The target is a four helix bundle protein from Bacillaceae.

Target sequence: MSVKEQYDRGMQEVRAFLKTETTWQDLTIEEFSEYSSLFKSLLLLSELVMREGVYPEEYLKEKLQLIYRSIKRLLF

Starting minibinder sequence: MSAQERADRLADRVLDIVDDVDDIVEEFRDAVENGEDTPATRRRIMRKWRRAFRKFEDAREEYGELMEELAQ

Co-folded model of the target and the binder:
Amino acid sequence: MSVKEQYDRGMQEVRAFLKTETTWQDLTIEEFSEYSSLFKSLLLLSELVMREGVYPEEYLKEKLQLIYRSIKRLLF
Amino acid sequence: MSAQERADRLADRVLDIVDDVDDIVEEFRDAVENGEDTPATRRRIMRKWRRAFRKFEDAREEYGELMEELAQ
């Protein structure tokens, strides 16, 4: 699976997570802030890709795994 | 407009979304601190968050279209 495909899959999982009513309605402000910080990290990574026109695959792969790990932690 | 200029404008739109997300978090925090963490507040916050996410999806889609144009 390419880095672009891993990124796109990550975006789909974030979208699915946000549609889950039960998960969102029970979040504390601290959890919501942490989840929003993960979204901001994804936004900033995307801004870098758009502006530089390069996919630094090792960097993107690392950031995507951090985002996945953090999302799973919030669900726990 | 050059491809790089179009990509830079998309990147700028994404930075604007970062600001939107910051504003949403601050609004919710203020509501909680003021004892206004209500179902109505959460619906408003979630609506704004989903809109920010949709803006991001749109920017990504436009970037993908730009990349396809360059590959032709």

Every structure and binding outcome described here is a computational prediction, not a measurement.

The first mutant is V14A/I24V/V25T. Binder V14 packs against the target's L43, E47 and M50, while I24 and V25 rest on its F32. Against the parent sequence, here the starting design, the mutant likely loses on binding and is dropped. T25 gains a hydrogen bond to the target's S36, but A14 only grazes L43 and E47, and several contacts with the target's R51 disappear. The new bond probably cannot repay the lost packing.

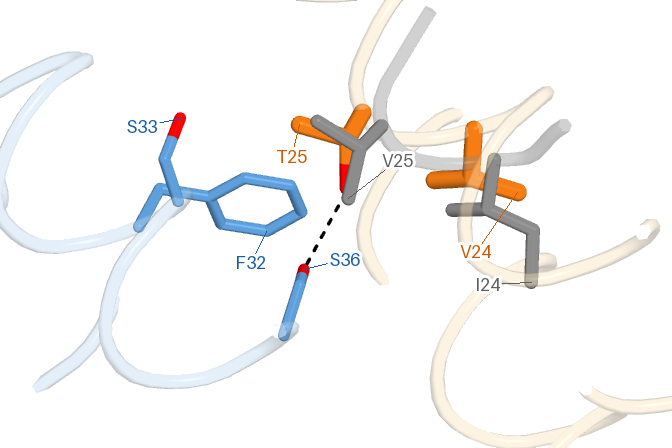
V25T and I24V near the target's F32, S33 and S36, with old side chains gray, new ones orange and target residues blue. In every panel, a dashed line is a polar contact in that particular model; the description keeps to bonds found in a majority of the models.

In A11E/R42Y/E57D, the original A11 lies against the target's E47 and R51, R42 hydrogen-bonds to its backbone at W24, Q25 and L27, and E57 pairs with its R15. The predicted interface is far worse than that of the parent sequence. No reliable pose emerges, so the contacts offer no explanation, although a glutamate at 11 could crowd and repel the target's E47.

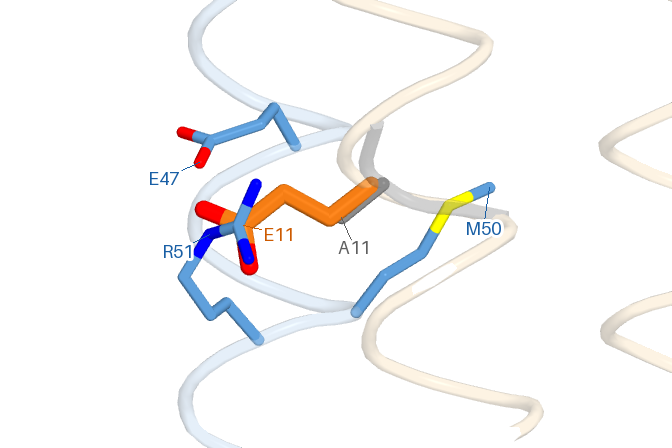
A11E, overlaid on the earlier design's pose, beside the target's E47, M50 and R51.

V18A/F53Y/R60H alters a valine touching the target's K40, L43 and L44, a phenylalanine set among its M11, V14, R15, L18 and F39, and an arginine contacting its Y7, M11 and D8. The mutant is predicted to preserve affinity and is not adopted. A18 and H60 touch less of the target, while Y53 keeps L18 and F39 and hydrogen-bonds to the backbone of R15. Gains and losses may cancel.

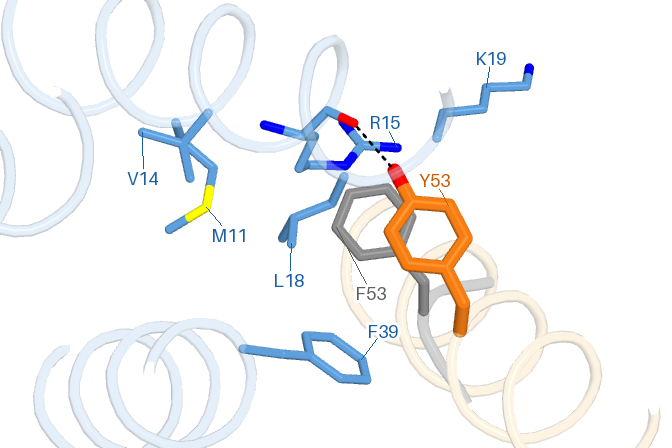
F53Y with the target's M11, V14, R15, L18, K19 and F39.

A11D/I17W/V25Y replaces the alanine beside the target's E47 and R51, an isoleucine on its L43 and a valine on its F32. The predicted consequence is greatly weakened binding. D11 forms a salt bridge with R51 but sits near the like-charged E47, and binder Q4 and D12 lose their bonds to R51. W17 still touches L43, and Y25 spreads onto the target's I29 and S33. Repulsion and added bulk are both plausible causes.

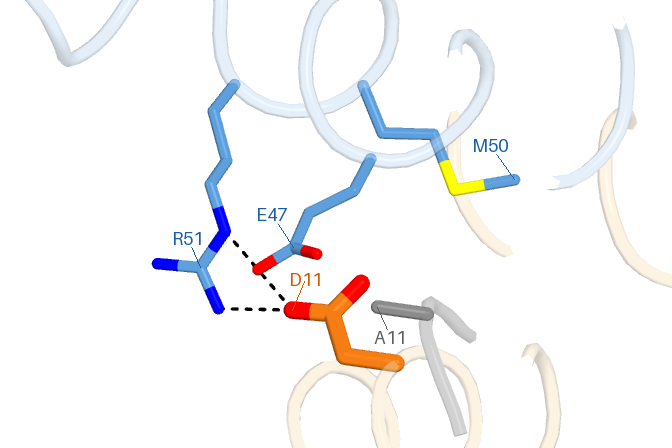
A11D with the target's E47, M50 and R51.

L10F/D12L/V25I changes a leucine that grazes the target's M50, an aspartate paired with its R51 and the valine on its F32. Should these mutations be made, recognition is expected to deteriorate sharply. F10 reaches the target's S46, E47 and M50, and I25 adds its S36, but L12 makes no lasting contact, and binder Q4 and A11 also release R51. Extra nonpolar contact seems a poor exchange for the hold on this arginine.

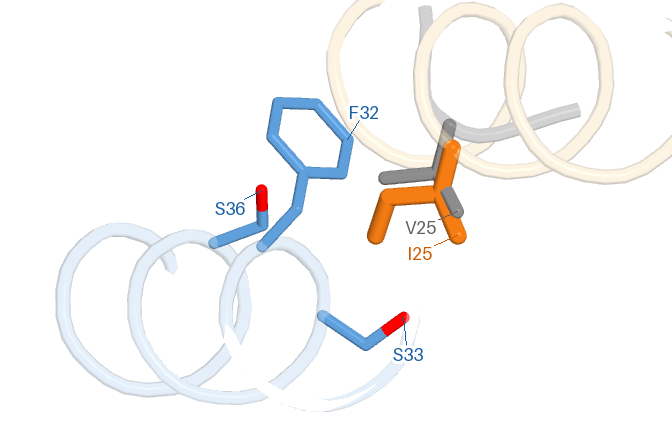
V25I with the target's F32, S33 and S36.

D12N/L15M/R54E revisits the aspartate paired with the target's R51, along with a leucine on its E47 and an arginine with no stable target contact. This mutant likely wins on binding and becomes the parent sequence. N12 holds R51 through a hydrogen bond, M15 touches the target's L44 as well as E47, and binder L10 and A11 settle onto its M50. E54 stays clear of the target. The flexible methionine may fit this surface better, though no mutation is tested alone.

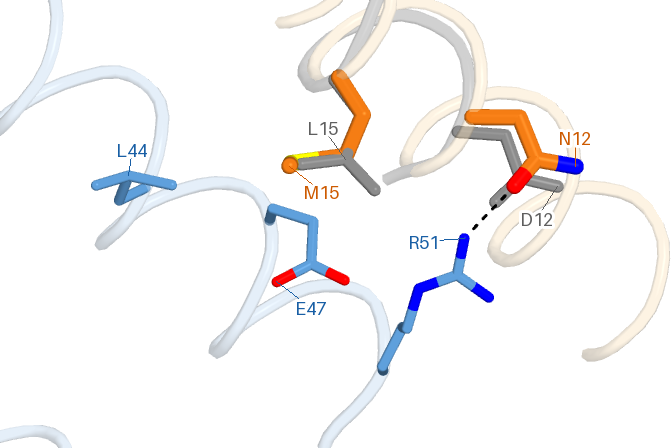
L15M and D12N with the target's L44, E47 and R51.

In D8E/E36R/R60K, binder D8 pairs with the target's R51, and E36 lies in a loop without lasting target contact. R60 now touches the target's Y7 and M11, close to its like-charged R15. The predicted interface is better than that of the parent sequence, and all three mutations are carried forward. E8 only brushes R51, R36 remains uninvolved, and K60 is still near R15. Binder Y63 gains a hydrogen bond to the backbone of the target's V49, but the contacts otherwise explain little of the gain.

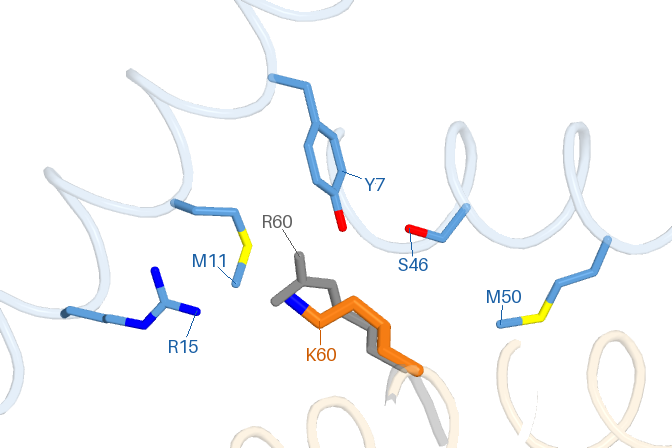
R60K with the target's Y7, M11, R15, S46 and M50.

M15A/F53A/K60E changes the methionine on the target's L44 and E47, the phenylalanine between its M11, L18 and F39, and the lysine near its R15. The mutant is predicted to lower affinity. E60 touches R15 and hydrogen-bonds to the target's S46, but both alanines scarcely reach the target, and binder W49 loses the target's V14 and F17. Lost hydrophobic packing probably outweighs relief of the charge repulsion.

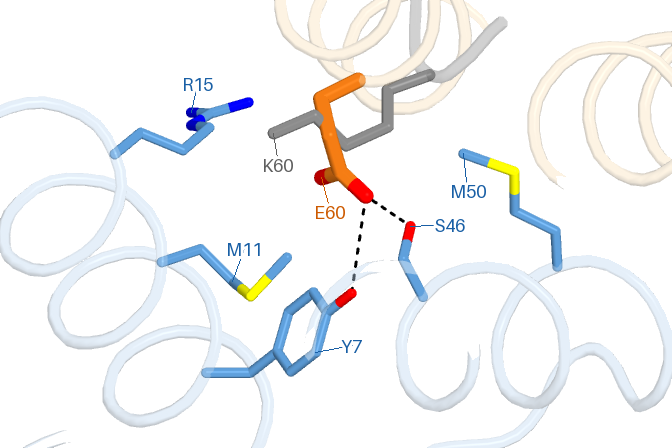
K60E with the target's Y7, M11, R15, S46 and M50.

A11S adds just a hydroxyl to the alanine resting on the target's R51. The computed consequence is much weaker binding. S11 hydrogen-bonds to the target's E47, yet binder V14 and M15 lose that residue and N12 loses its bond to R51. This single mutation suggests a fit so close that even a small addition displaces its neighbours, which would also suit the results with glutamate and aspartate.

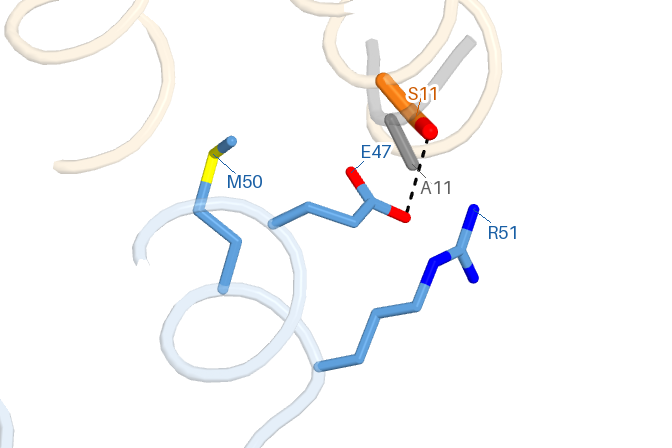
A11S with the target's E47, M50 and R51.

E8D/V25I/R50K alters the glutamate brushing the target's R51, the valine on its F32 and an arginine that packs on its L18 and bonds to the backbone there. With these mutations, recognition is expected to deteriorate. D8 regains the salt bridge with R51, but I25 trades F32 for the target's S36, and K50 gives up L18, only grazing its E21. Those two losses may outweigh the restored charge pair.

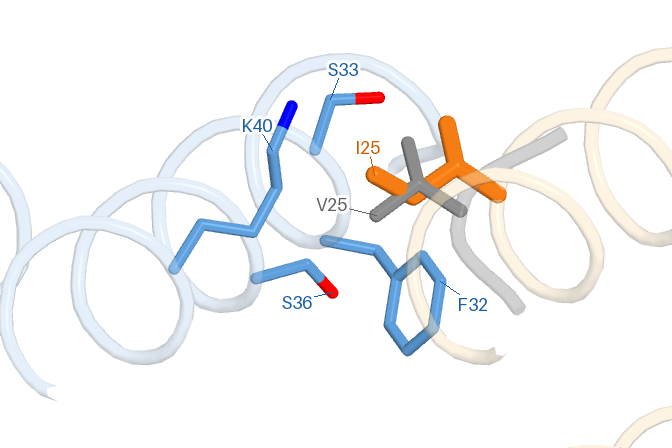
V25I with the target's F32, S33, S36 and K40.

A11V/R43H/M46N replaces the alanine on the target's R51, an arginine skimming its Q25 and a methionine on its E21 and W24. Against the parent sequence, it likely loses on binding by a wide margin. N46 hydrogen-bonds to W24, and H43 has no stable contact. V11 touches the target's E47 and R51, but binder N12 and V14 lose their holds on that pair, as with serine. Size at 11, rather than polarity alone, may be the problem, although N46 could contribute.

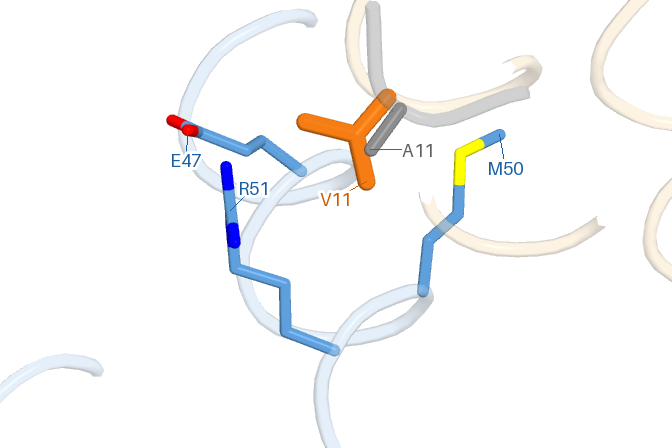
A11V with the target's E47, M50 and R51.

Y63F removes the hydroxyl from a tyrosine that packs on the target's V49 and M50 and bonds to the backbone of V49. The predicted interface is worse than that of the parent sequence. F63 keeps both packing contacts, so the missing hydrogen bond is the likely cause.

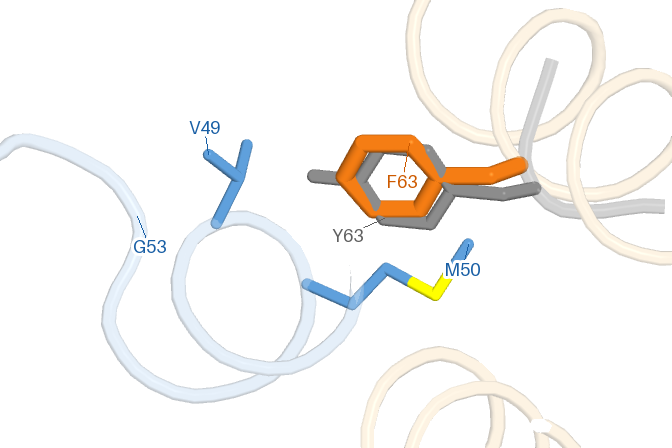
Y63F with the target's V49, M50 and G53.

R42T shortens the arginine that hydrogen-bonds to the target's backbone at W24, Q25 and L27. It is predicted to enhance affinity and joins the parent sequence. T42 merely grazes W24, but binder M46 gains the target's F17 and F32, and W49 exchanges W24 for the target's Y35. A short side chain may let these hydrophobic residues seat more deeply, whereas the bulky tyrosine tried earlier might not.

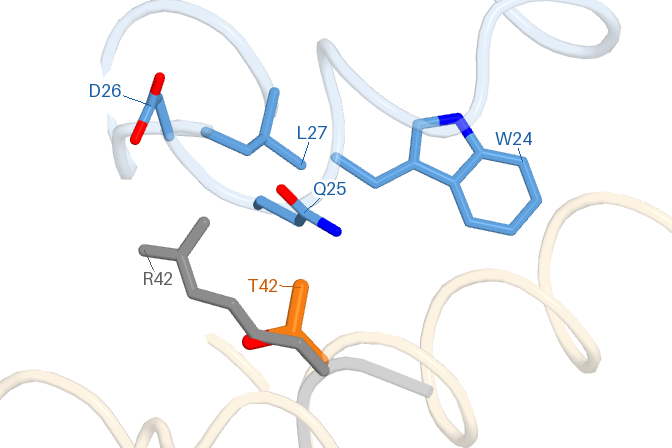
R42T with the target's W24, Q25, D26 and L27.

Q4R/A59I/G64E changes two residues that now lack steady target contact and an alanine that skims the target's M50. The predicted consequence is preserved binding, and the parent sequence stands. I59 packs on M50, R4 and E64 remain uninvolved, and binder R50 loses its bond to the backbone of the target's L18. These shifts appear minor or offsetting.

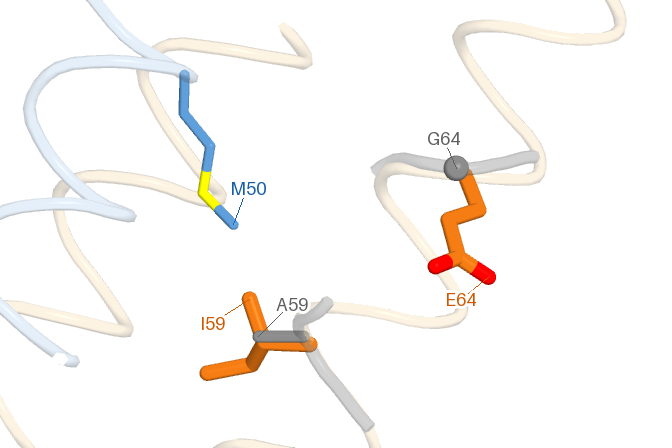
A59I and G64E with the target's M50.

A59I alone enlarges the same alanine beside the target's M50. Should it be made, recognition is expected to continue essentially unaltered, and it is not retained. I59 again packs on M50, perhaps adding little because binder V14 and Y63 already cover that residue.

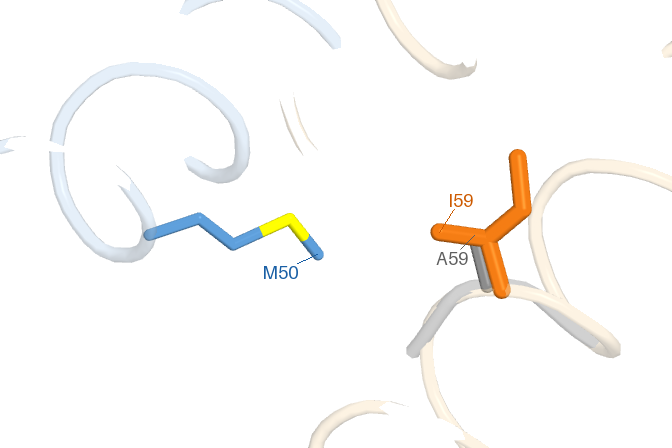
A59I with the target's M50.

A7M/F53Q/K60L replaces an alanine grazing the target's M50, the phenylalanine among its M11, V14, R15, L18 and F39, and a lysine now bonded to its Y7. Against the parent sequence, it likely loses heavily on binding. M7 packs on M50 and L60 on M11 and R15, but Q53 makes only glancing contacts, and binder M46 and W49 both lose the target's F17. Together with the tyrosine and alanine mutants, this suggests that position 53 needs an aromatic ring, though none isolates it.

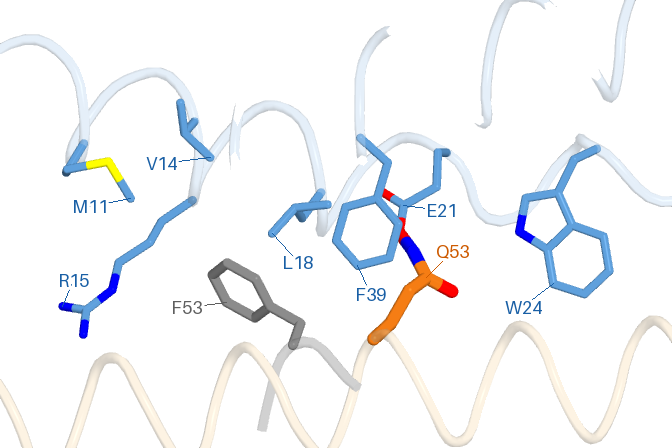
F53Q with the target's M11, V14, R15, L18, E21, W24 and F39.

The best design carries D8E/D12N/L15M/E36R/R42T/R54E/R60K. Its interface is confidently modelled, and it is predicted to bind far better than the starting design.

Final sequence: MSAQERAERLANRVMDIVDDVDDIVEEFRDAVENGRDTPATTRRIMRKWRRAFEKFEDAKEEYGELMEELAQ

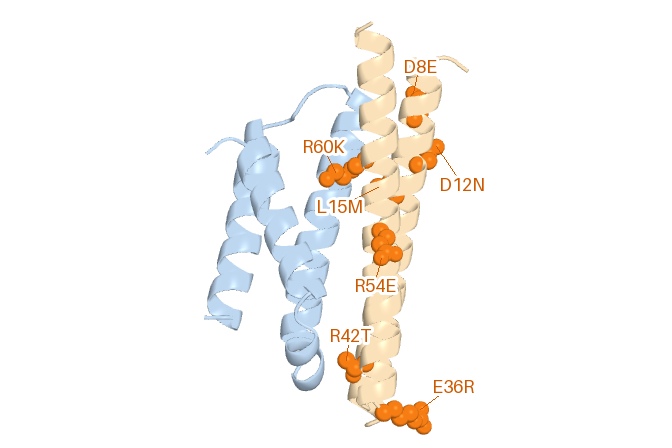
The whole final complex, with the target pale blue, the binder pale orange and side chains that differ from the start as orange spheres.

For this target, the predictions favor a second binder helix with large hydrophobic side chains, M46, W49, F53 and F56, covering the target's M11, F17, L18, F32 and F39. The first helix contributes aliphatic residues at 14, 15, 17 and 18 around the target's L43, L44 and E47, and I24, V25 and F28 on its F32. Polar contacts border this core: binder N12, D22, R50 and E57 meet the target's R51, K40, E21 and R15, respectively.

Single mutations give the clearest guidance, favoring alanine at 11, a short threonine at 42 and tyrosine at 63, with nothing gained from isoleucine at 59. Combined mutants argue more tentatively against shrinking 14 or 15, enlarging 25, placing leucine at 12 or removing the ring at 53. Above all, the predictions disfavor enlarging position 11 and gaining a hydrogen bond or salt bridge at the expense of close packing.